# Binding the strand edge and helix face of TusD

An arginine stands out on this surface of TusD, a subunit of a bacterial sulfurtransferase complex. It sits at the start of a strand, beside a helix bearing a phenylalanine and a pair of alanines. Our binder is a 63-residue miniprotein. All structures and binding outcomes here are computed, not measured.

Target sequence: MRLTILVQCPPQAYSDSLNALNFSAAALKRGHSIDKVFFYGDGVYTAGAQTAAAQDDKSVSELWQNFIEENSIDALVCISSATQRGIIDDERFSRTNTNNMTCLPCYRIAGLGELIDAYQQGHRLIQFH

Starting binder: MKYKEIDAKEAPEIPNYVIPVSPYPFTEEDIKEIYKIKKEAGIKKEIVVIFYENGKPKYVILN

The two are predicted to dock like this:
């Protein structure tokens, strides 16, 4: 199967976010492909650099970062959800004051058009709340 | 394999603004494979699978 994974649960919902990560890892292990992982709603906090740095032990955000980097996952962050939460992807969008949080470099900010493209390409969409 | 087909209004906590459906319906074989992935991942929580059949959304709960 060609899968697109949708993650709405925040990294602070450890069990739910771990379920999404473990599902994604198990899917790859079983020989499926993951074309995109799309974070939206509170899920966008997974991509925040400050969230990843806040803990002594590996956080769910660190586990996601490692998974994305090790498997070259196309990890997307919803632009509207990120904007509402002050998460930006680079200096092009950080012209504002210092109140914004930087998105980790393994993520890219994108709109719903990426989901529509996956839908039109016949990808199987799996959502985690 | 255990699953239950439900109407959209019976599906818990599915946001109306999300369009998480494939234009190609999940086959029974696809649903069985998702269930195997769920079990291998150790997921105890229910997963809701959404697909279109004849232009109508269908919801399947995997537990």
């Amino acid at each position: 199967m060609r899968l697109t994974i949708l993650v709405q649960c925040p990294p602070q919902a450890y069990s739910d976010s771990l379920n999404a990560l473990n599902f994604s890892a198990a899917a790859l292990k079983r020989g499926h492909s993951i074309d995109k992982v799309f974070f939206y709603g509170d899920g966008v906090y997974t991509a925040g650099a400050q969230t990843a740095a806040a803990q002594d032990d590996k956080s769910v955000s660190e586990l996601w970062q490692n998974f994305i980097e090790e498997n070259s996952i196309d990890a997307l962050v919803c632009i509207s959800s990120a904007t509402q939460r002050g998460i930006i992807d680079d200096e092009r969008f950080s012209r504002t004051n210092t109140n914004n949080m930087t998105c980790l470099p393994c993520y890219r900010i994108a709109g719903l058009g990426e989901l529509i493209d996956a839908y039109q390409q016949g990808h199987r969409l799996i959502q985690f709340h | 394999m255990k699953y239950k087909e439900i109407d959209a209004k019976e599906a818990p906590e599915i946001p109306n603004y999300v369009i998480p459906v494939s234009p190609y319906p999940f086959t029974e074989e696809d649903i069985k494979e998702i269930y195997k992935i769920k079990k291998e991942a150790g997921i105890k929580k229910e997963i809701v699978v959404i697909f279109y059949e004849n232009g109508k959304p269908k919801y399947v709960i995997l537990n």

At the outset, the binder's second helix lays Ile37 across the target's Phe23, Ala26 and Ala27. On either side, binder Glu33 and Glu40 pair with target Arg30, while binder Asp30 pairs with that strand arginine, Arg124. Each step changes the working design, the best so far, and is judged against it. Changed residues always belong to the binder.

## The helix and its flanking loops

We begin with Glu33 to Ser, Lys36 to Leu and Ile47 to Gly, a variant probably indistinguishable from the working design in predicted binding. Ser33 gives up a salt bridge to target Arg30 and a hydrogen bond to His32, and Gly47 leaves the target's Phe23 and Phe128. Leu36, however, removes a positive charge from beside Arg30, so losses and relief may cancel. The changes are dropped.

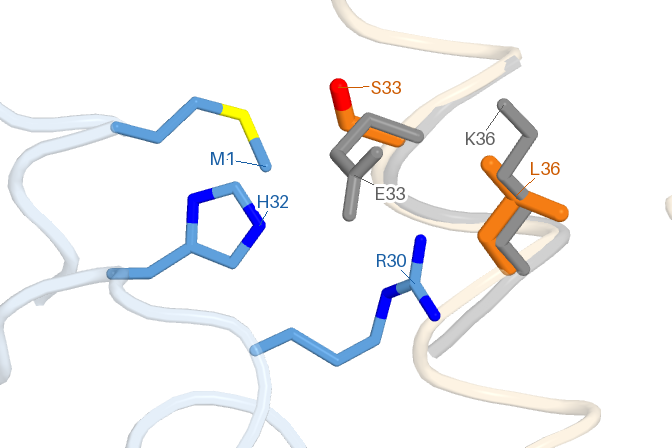
Glu33 to Ser and Lys36 to Leu near target Met1, Arg30 and His32, with old side chains gray, new ones orange and target residues blue. Here and below, any dashes link polar atoms that lie close in one sampled model; some don't hold up in repeat predictions, and the text doesn't count them.

With Tyr17 to His, Tyr24 to Trp and Glu33 to Tyr, predicted affinity comes out behind. Tyr24 had rested on target Gly122 and Glu33 had paired with Arg30, but the variant cannot be placed reliably on the target, so there are no new contacts to explain the loss.

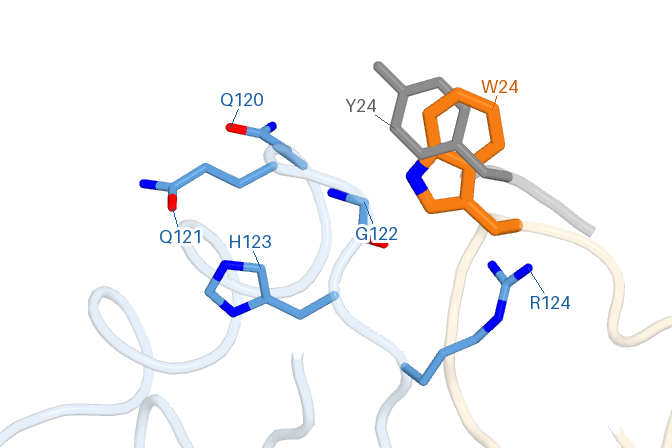
Tyr24 to Trp beside the target stretch from Gln120 to Arg124.

Phe26 to Leu, Ile43 to Leu and Lys45 to Leu possibly do nothing for computed affinity. The leucines at 26 and 43 keep their predecessors' partners, while Leu45 trades a salt bridge with target Asp16 for contact with Asn19. That charge pair looks dispensable, and we stay with the starting design.

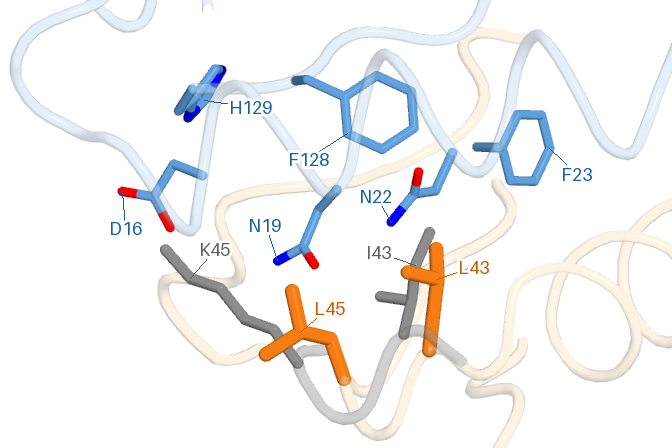
Ile43 to Leu and Lys45 to Leu near target Asp16, Asn19, Phe23 and Phe128.

Tyr24 to Thr, on its own, is predicted to be neutral for binding. The ring's contact with target Gly122 goes, and backbone hydrogen bonds to Arg124 appear at binder positions 24 and 25. The loop seems able to manage without an aromatic here, but the change is not kept.

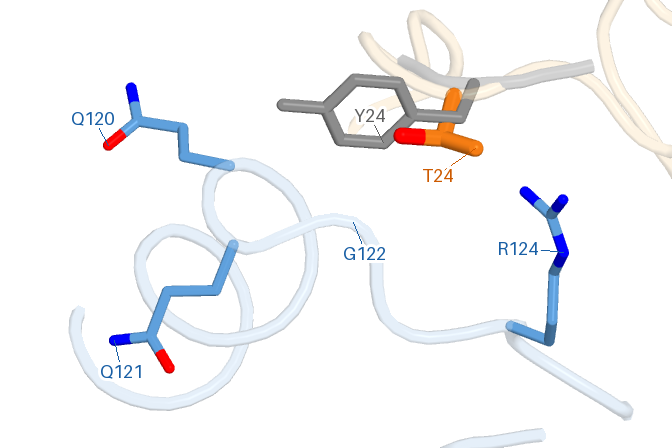
Tyr24 to Thr near target Gly122 and Arg124.

Pro12 to Glu, Tyr17 to Val and Ile47 to Val give an equivalent binder in the model. Position 12 stays off the target, Val17 grazes the target's Gln127 and His129, and Val47 falls short of Phe23 and Phe128. Shortening Ile47 again shows no net cost, and the working design stands.

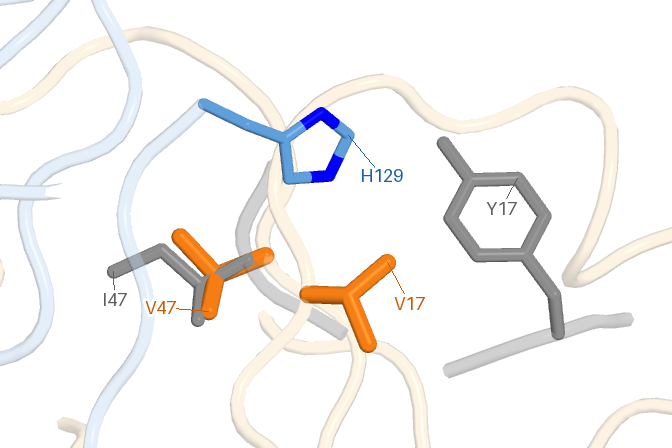
Tyr17 to Val and Ile47 to Val with target His129, the old binder laid onto the new pose.

## The strand edge and its neighbors

Next come Tyr17 to Asn, Pro20 to Phe and Ile37 to Leu, together predicted to bind more tightly. Pro20 had only brushed target Leu125, whereas Phe20 nestles among Leu3, Phe23, Arg124 and Ile126. The pose shifts: binder Val18 meets target Phe128, and binder Ile19 and Val21 form backbone hydrogen bonds with target Gln127 and Leu125, pairing strand against strand. Leu37 keeps the old isoleucine's partners, and Asn17 touches only lightly.

Proline lacks an amide hydrogen and suits strands poorly, so its replacement plausibly helps the pairing as well as filling a hydrophobic patch, though this step does not separate the changes. All three enter the working design.

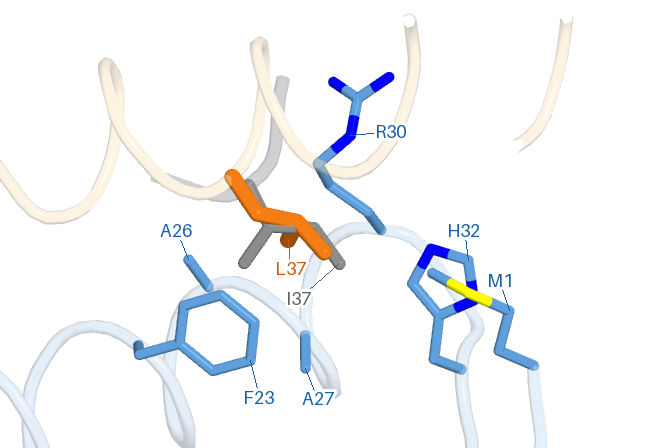
Ile37 to Leu against target Phe23, Ala26, Ala27, Arg30 and His32.

For Lys2 to Glu, Ile6 to Leu and Tyr24 to Asn, predicted affinity comes out even. Positions 2 and 6 lie off the interface. Asn24 just reaches target Arg124, where the tyrosine lay against both it and Gly122, again suggesting that the ring is optional. We keep none of these.

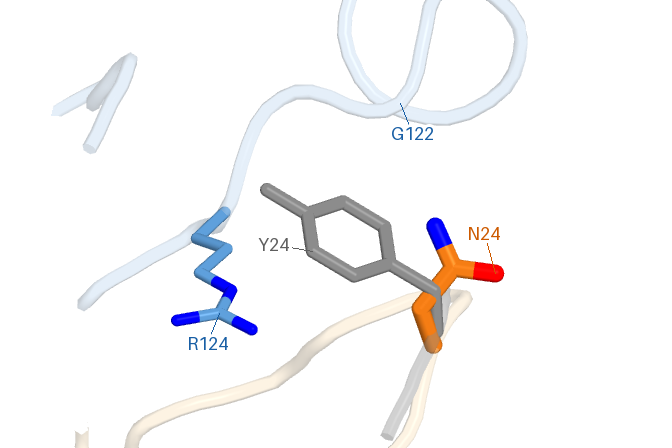
Tyr24 to Asn beside target Gly122 and Arg124.

Phe20 to Tyr is a possible affinity loss in the calculation. The new ring holds no steady contact with the target, the pose moves, and binder Ser22 loses its hydrogen bond to target Arg124. Only a hydroxyl has been added, so I infer that the largely nonpolar niche has neither room nor a partner for it. Phe20 stays.

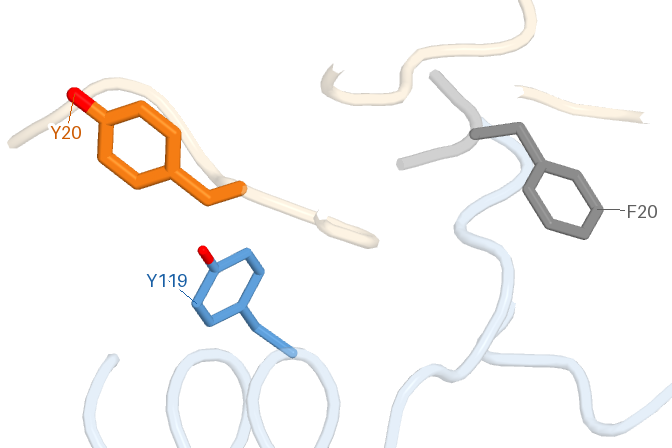
Phe20 to Tyr with target Tyr119, the old binder laid onto the new pose.

## The loop around target Arg124

Ser22 to Phe, Tyr24 to Phe and Asn54 to Asp are likely, by prediction, to be detrimental to binding. Phe22 still touches target Arg124 but cannot replace the serine's hydrogen bond, and Phe24 retains only Gly122. Binder Phe20 also slips off target Leu3 and Arg124. With position 54 away from the interface and position 24 tolerant so far, I suspect the bulk at 22, without proof.

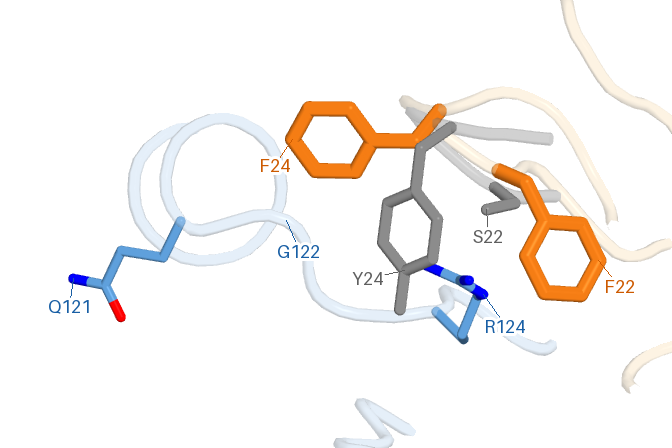
Ser22 to Phe and Tyr24 to Phe near target Gln121, Gly122 and Arg124.

The variant with Met1 to Leu, Tyr24 to Gln and Pro25 to Glu is modelled as an equivalent binder. Position 1 makes no contact, and Gln24 replaces ring packing with a hydrogen bond to the backbone of target Gly122. Glu25 preserves the proline's bond to Arg124, as a backbone interaction allows. The working design is unchanged.

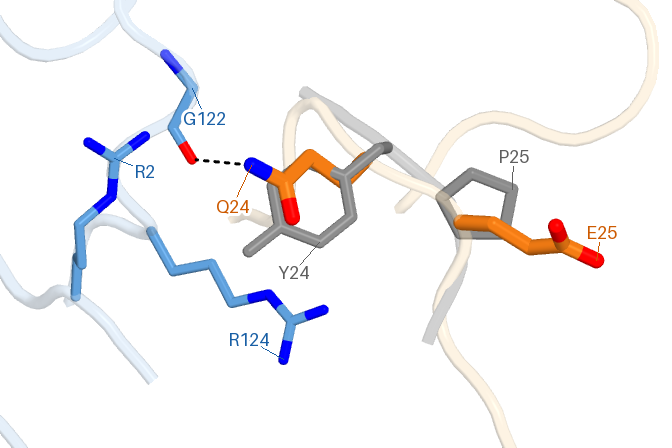
Tyr24 to Gln and Pro25 to Glu near target Arg2, Gly122 and Arg124.

Phe26 to Val, alone, is predicted to bind far more tightly. The phenylalanine leaned on target Arg124, the valine scarcely reaches it, and binder Phe20 loses touch with target Phe23. These contacts do not explain the gain. A smaller, branched residue may let the loop settle better, bearing in mind that leucine showed no benefit in an earlier combination. Val26 is carried forward.

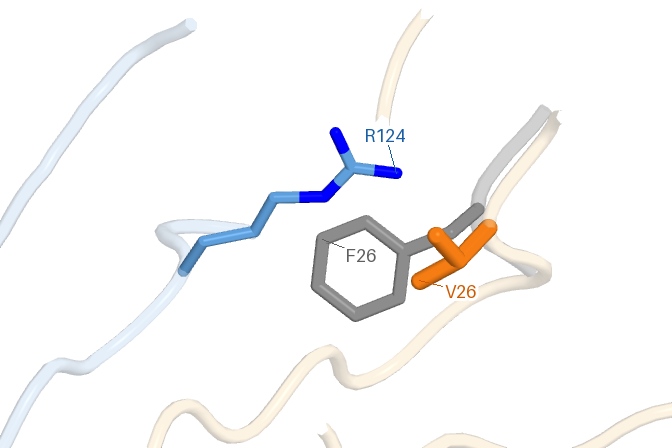
Phe26 to Val beside target Arg124.

## The paired strand and the rim

With Pro12 to Ser, Val21 to Leu and Ile61 to Leu, predicted affinity comes out ahead. Leu21 keeps the backbone pairing with target Leu125, and its longer side chain now lies against both Leu125 and Tyr119. That added hydrophobic contact is the likeliest reason, although the other changes, both off the interface, could act through the fold. All three are adopted.

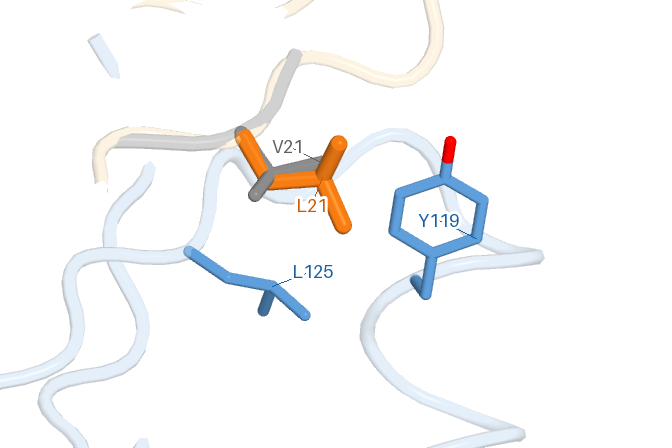
Val21 to Leu against target Tyr119 and Leu125.

Gly42 to Ala possibly leaves computed affinity untouched. Either residue only skims target Asn19, and nearby binder Glu40 switches its salt bridge from target Arg30 to Lys29, apparently an even trade. We retain the glycine.

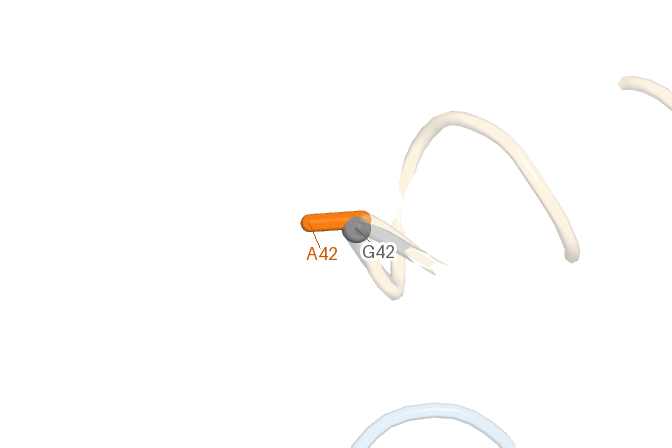
Gly42 to Ala, with no target residue close enough to be drawn.

Asp7 to Ser, Pro15 to Gly and Tyr24 to Thr are expected to be neutral for binding. Positions 7 and 15 make no contact. Tyr24 by now hydrogen bonds to target Arg124, and Thr24 gives that up for a glancing touch at no evident cost. These changes are set aside.

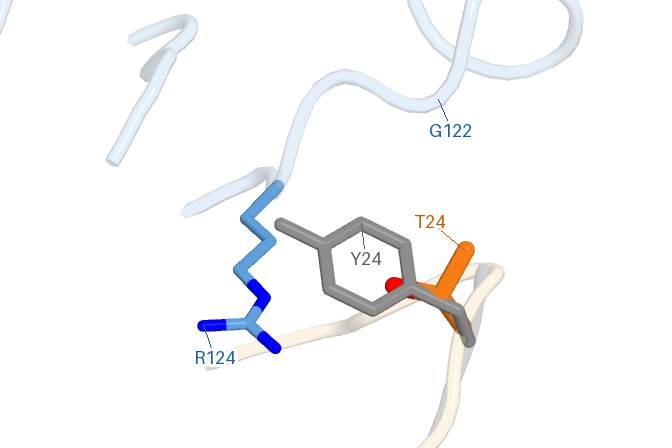
Tyr24 to Thr next to target Gly122 and Arg124.

Tyr24 to Pro, Asp30 to Leu and Glu33 to His make a weaker binder in the model. Pro24 leaves the target, and binder Pro25 loses its backbone bond to target Arg124. Leu30 touches the target's Met1 and Arg124 but forfeits the salt bridge, while His33 abandons Arg30 and His32. Stripping acidic partners from both arginines could account for this, as could stiffening the loop. The variant is discarded.

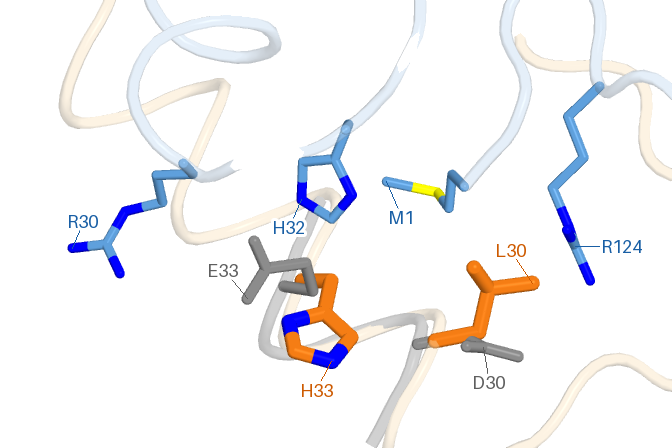
Asp30 to Leu and Glu33 to His near target Met1, Arg30, His32 and Arg124.

Asn16 to Gln, Ile19 to Gln and Ser22 to Gln are predicted to bind far more loosely. Gln16 gains a hydrogen bond to target Asn19, and Gln19 keeps its backbone pairing with Gln127 while reaching His129. But Gln22 loses the serine's bond to Arg124, and binder Phe20 and Leu21 come away from target Leu3 and Tyr119, respectively. As with phenylalanine, a larger residue at 22 may unseat the strand, though losing the strand-favoring Ile19 could also matter.

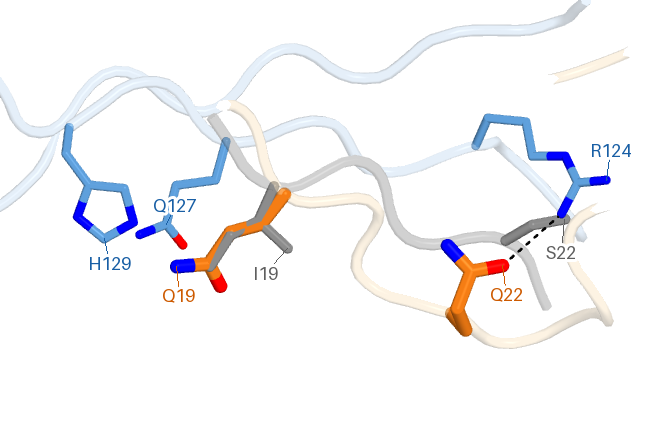
Ile19 to Gln and Ser22 to Gln along target Arg124, Gln127 and His129.

## What TusD asks of a binder

The best design overall carries Ser12, Asn17, Phe20, Leu21, Val26, Leu37 and Leu61. Its interface is modelled with confidence, and it is predicted to bind far better than the start.

Final binder: MKYKEIDAKEASEIPNNVIFLSPYPVTEEDIKEIYKLKKEAGIKKEIVVIFYENGKPKYVLLN

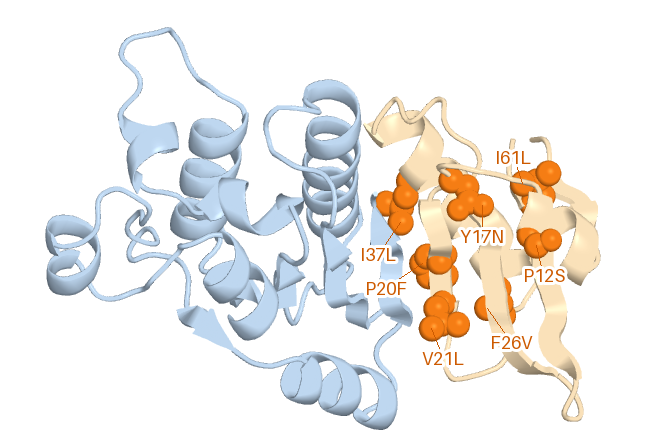
The whole final complex, target pale blue and binder pale orange, with side chains that differ from the start as orange spheres.

The predictions favor a binder strand that pairs, through positions 19 and 21, with the target's Gln127 and Leu125. Along it they favor phenylalanine at 20 against target Leu3 and Ile126, leucine at 21 against Tyr119, and a small hydrogen-bonding serine at 22 for Arg124. In the following loop, valine is strongly preferred to phenylalanine at 26, while 24 accepts several polar residues.

On the helix, the favored design keeps an aliphatic residue at 37 over the target's Phe23 and alanines, with acids at 30, 33 and 40 facing the arginines, although individual salt bridges can be traded. The clearest thing to avoid is tyrosine at 20. On the less direct evidence of combined changes, the predictions also disfavor proline at 20 or 24, larger residues at 22, and removing the acids at 30 and 33 together.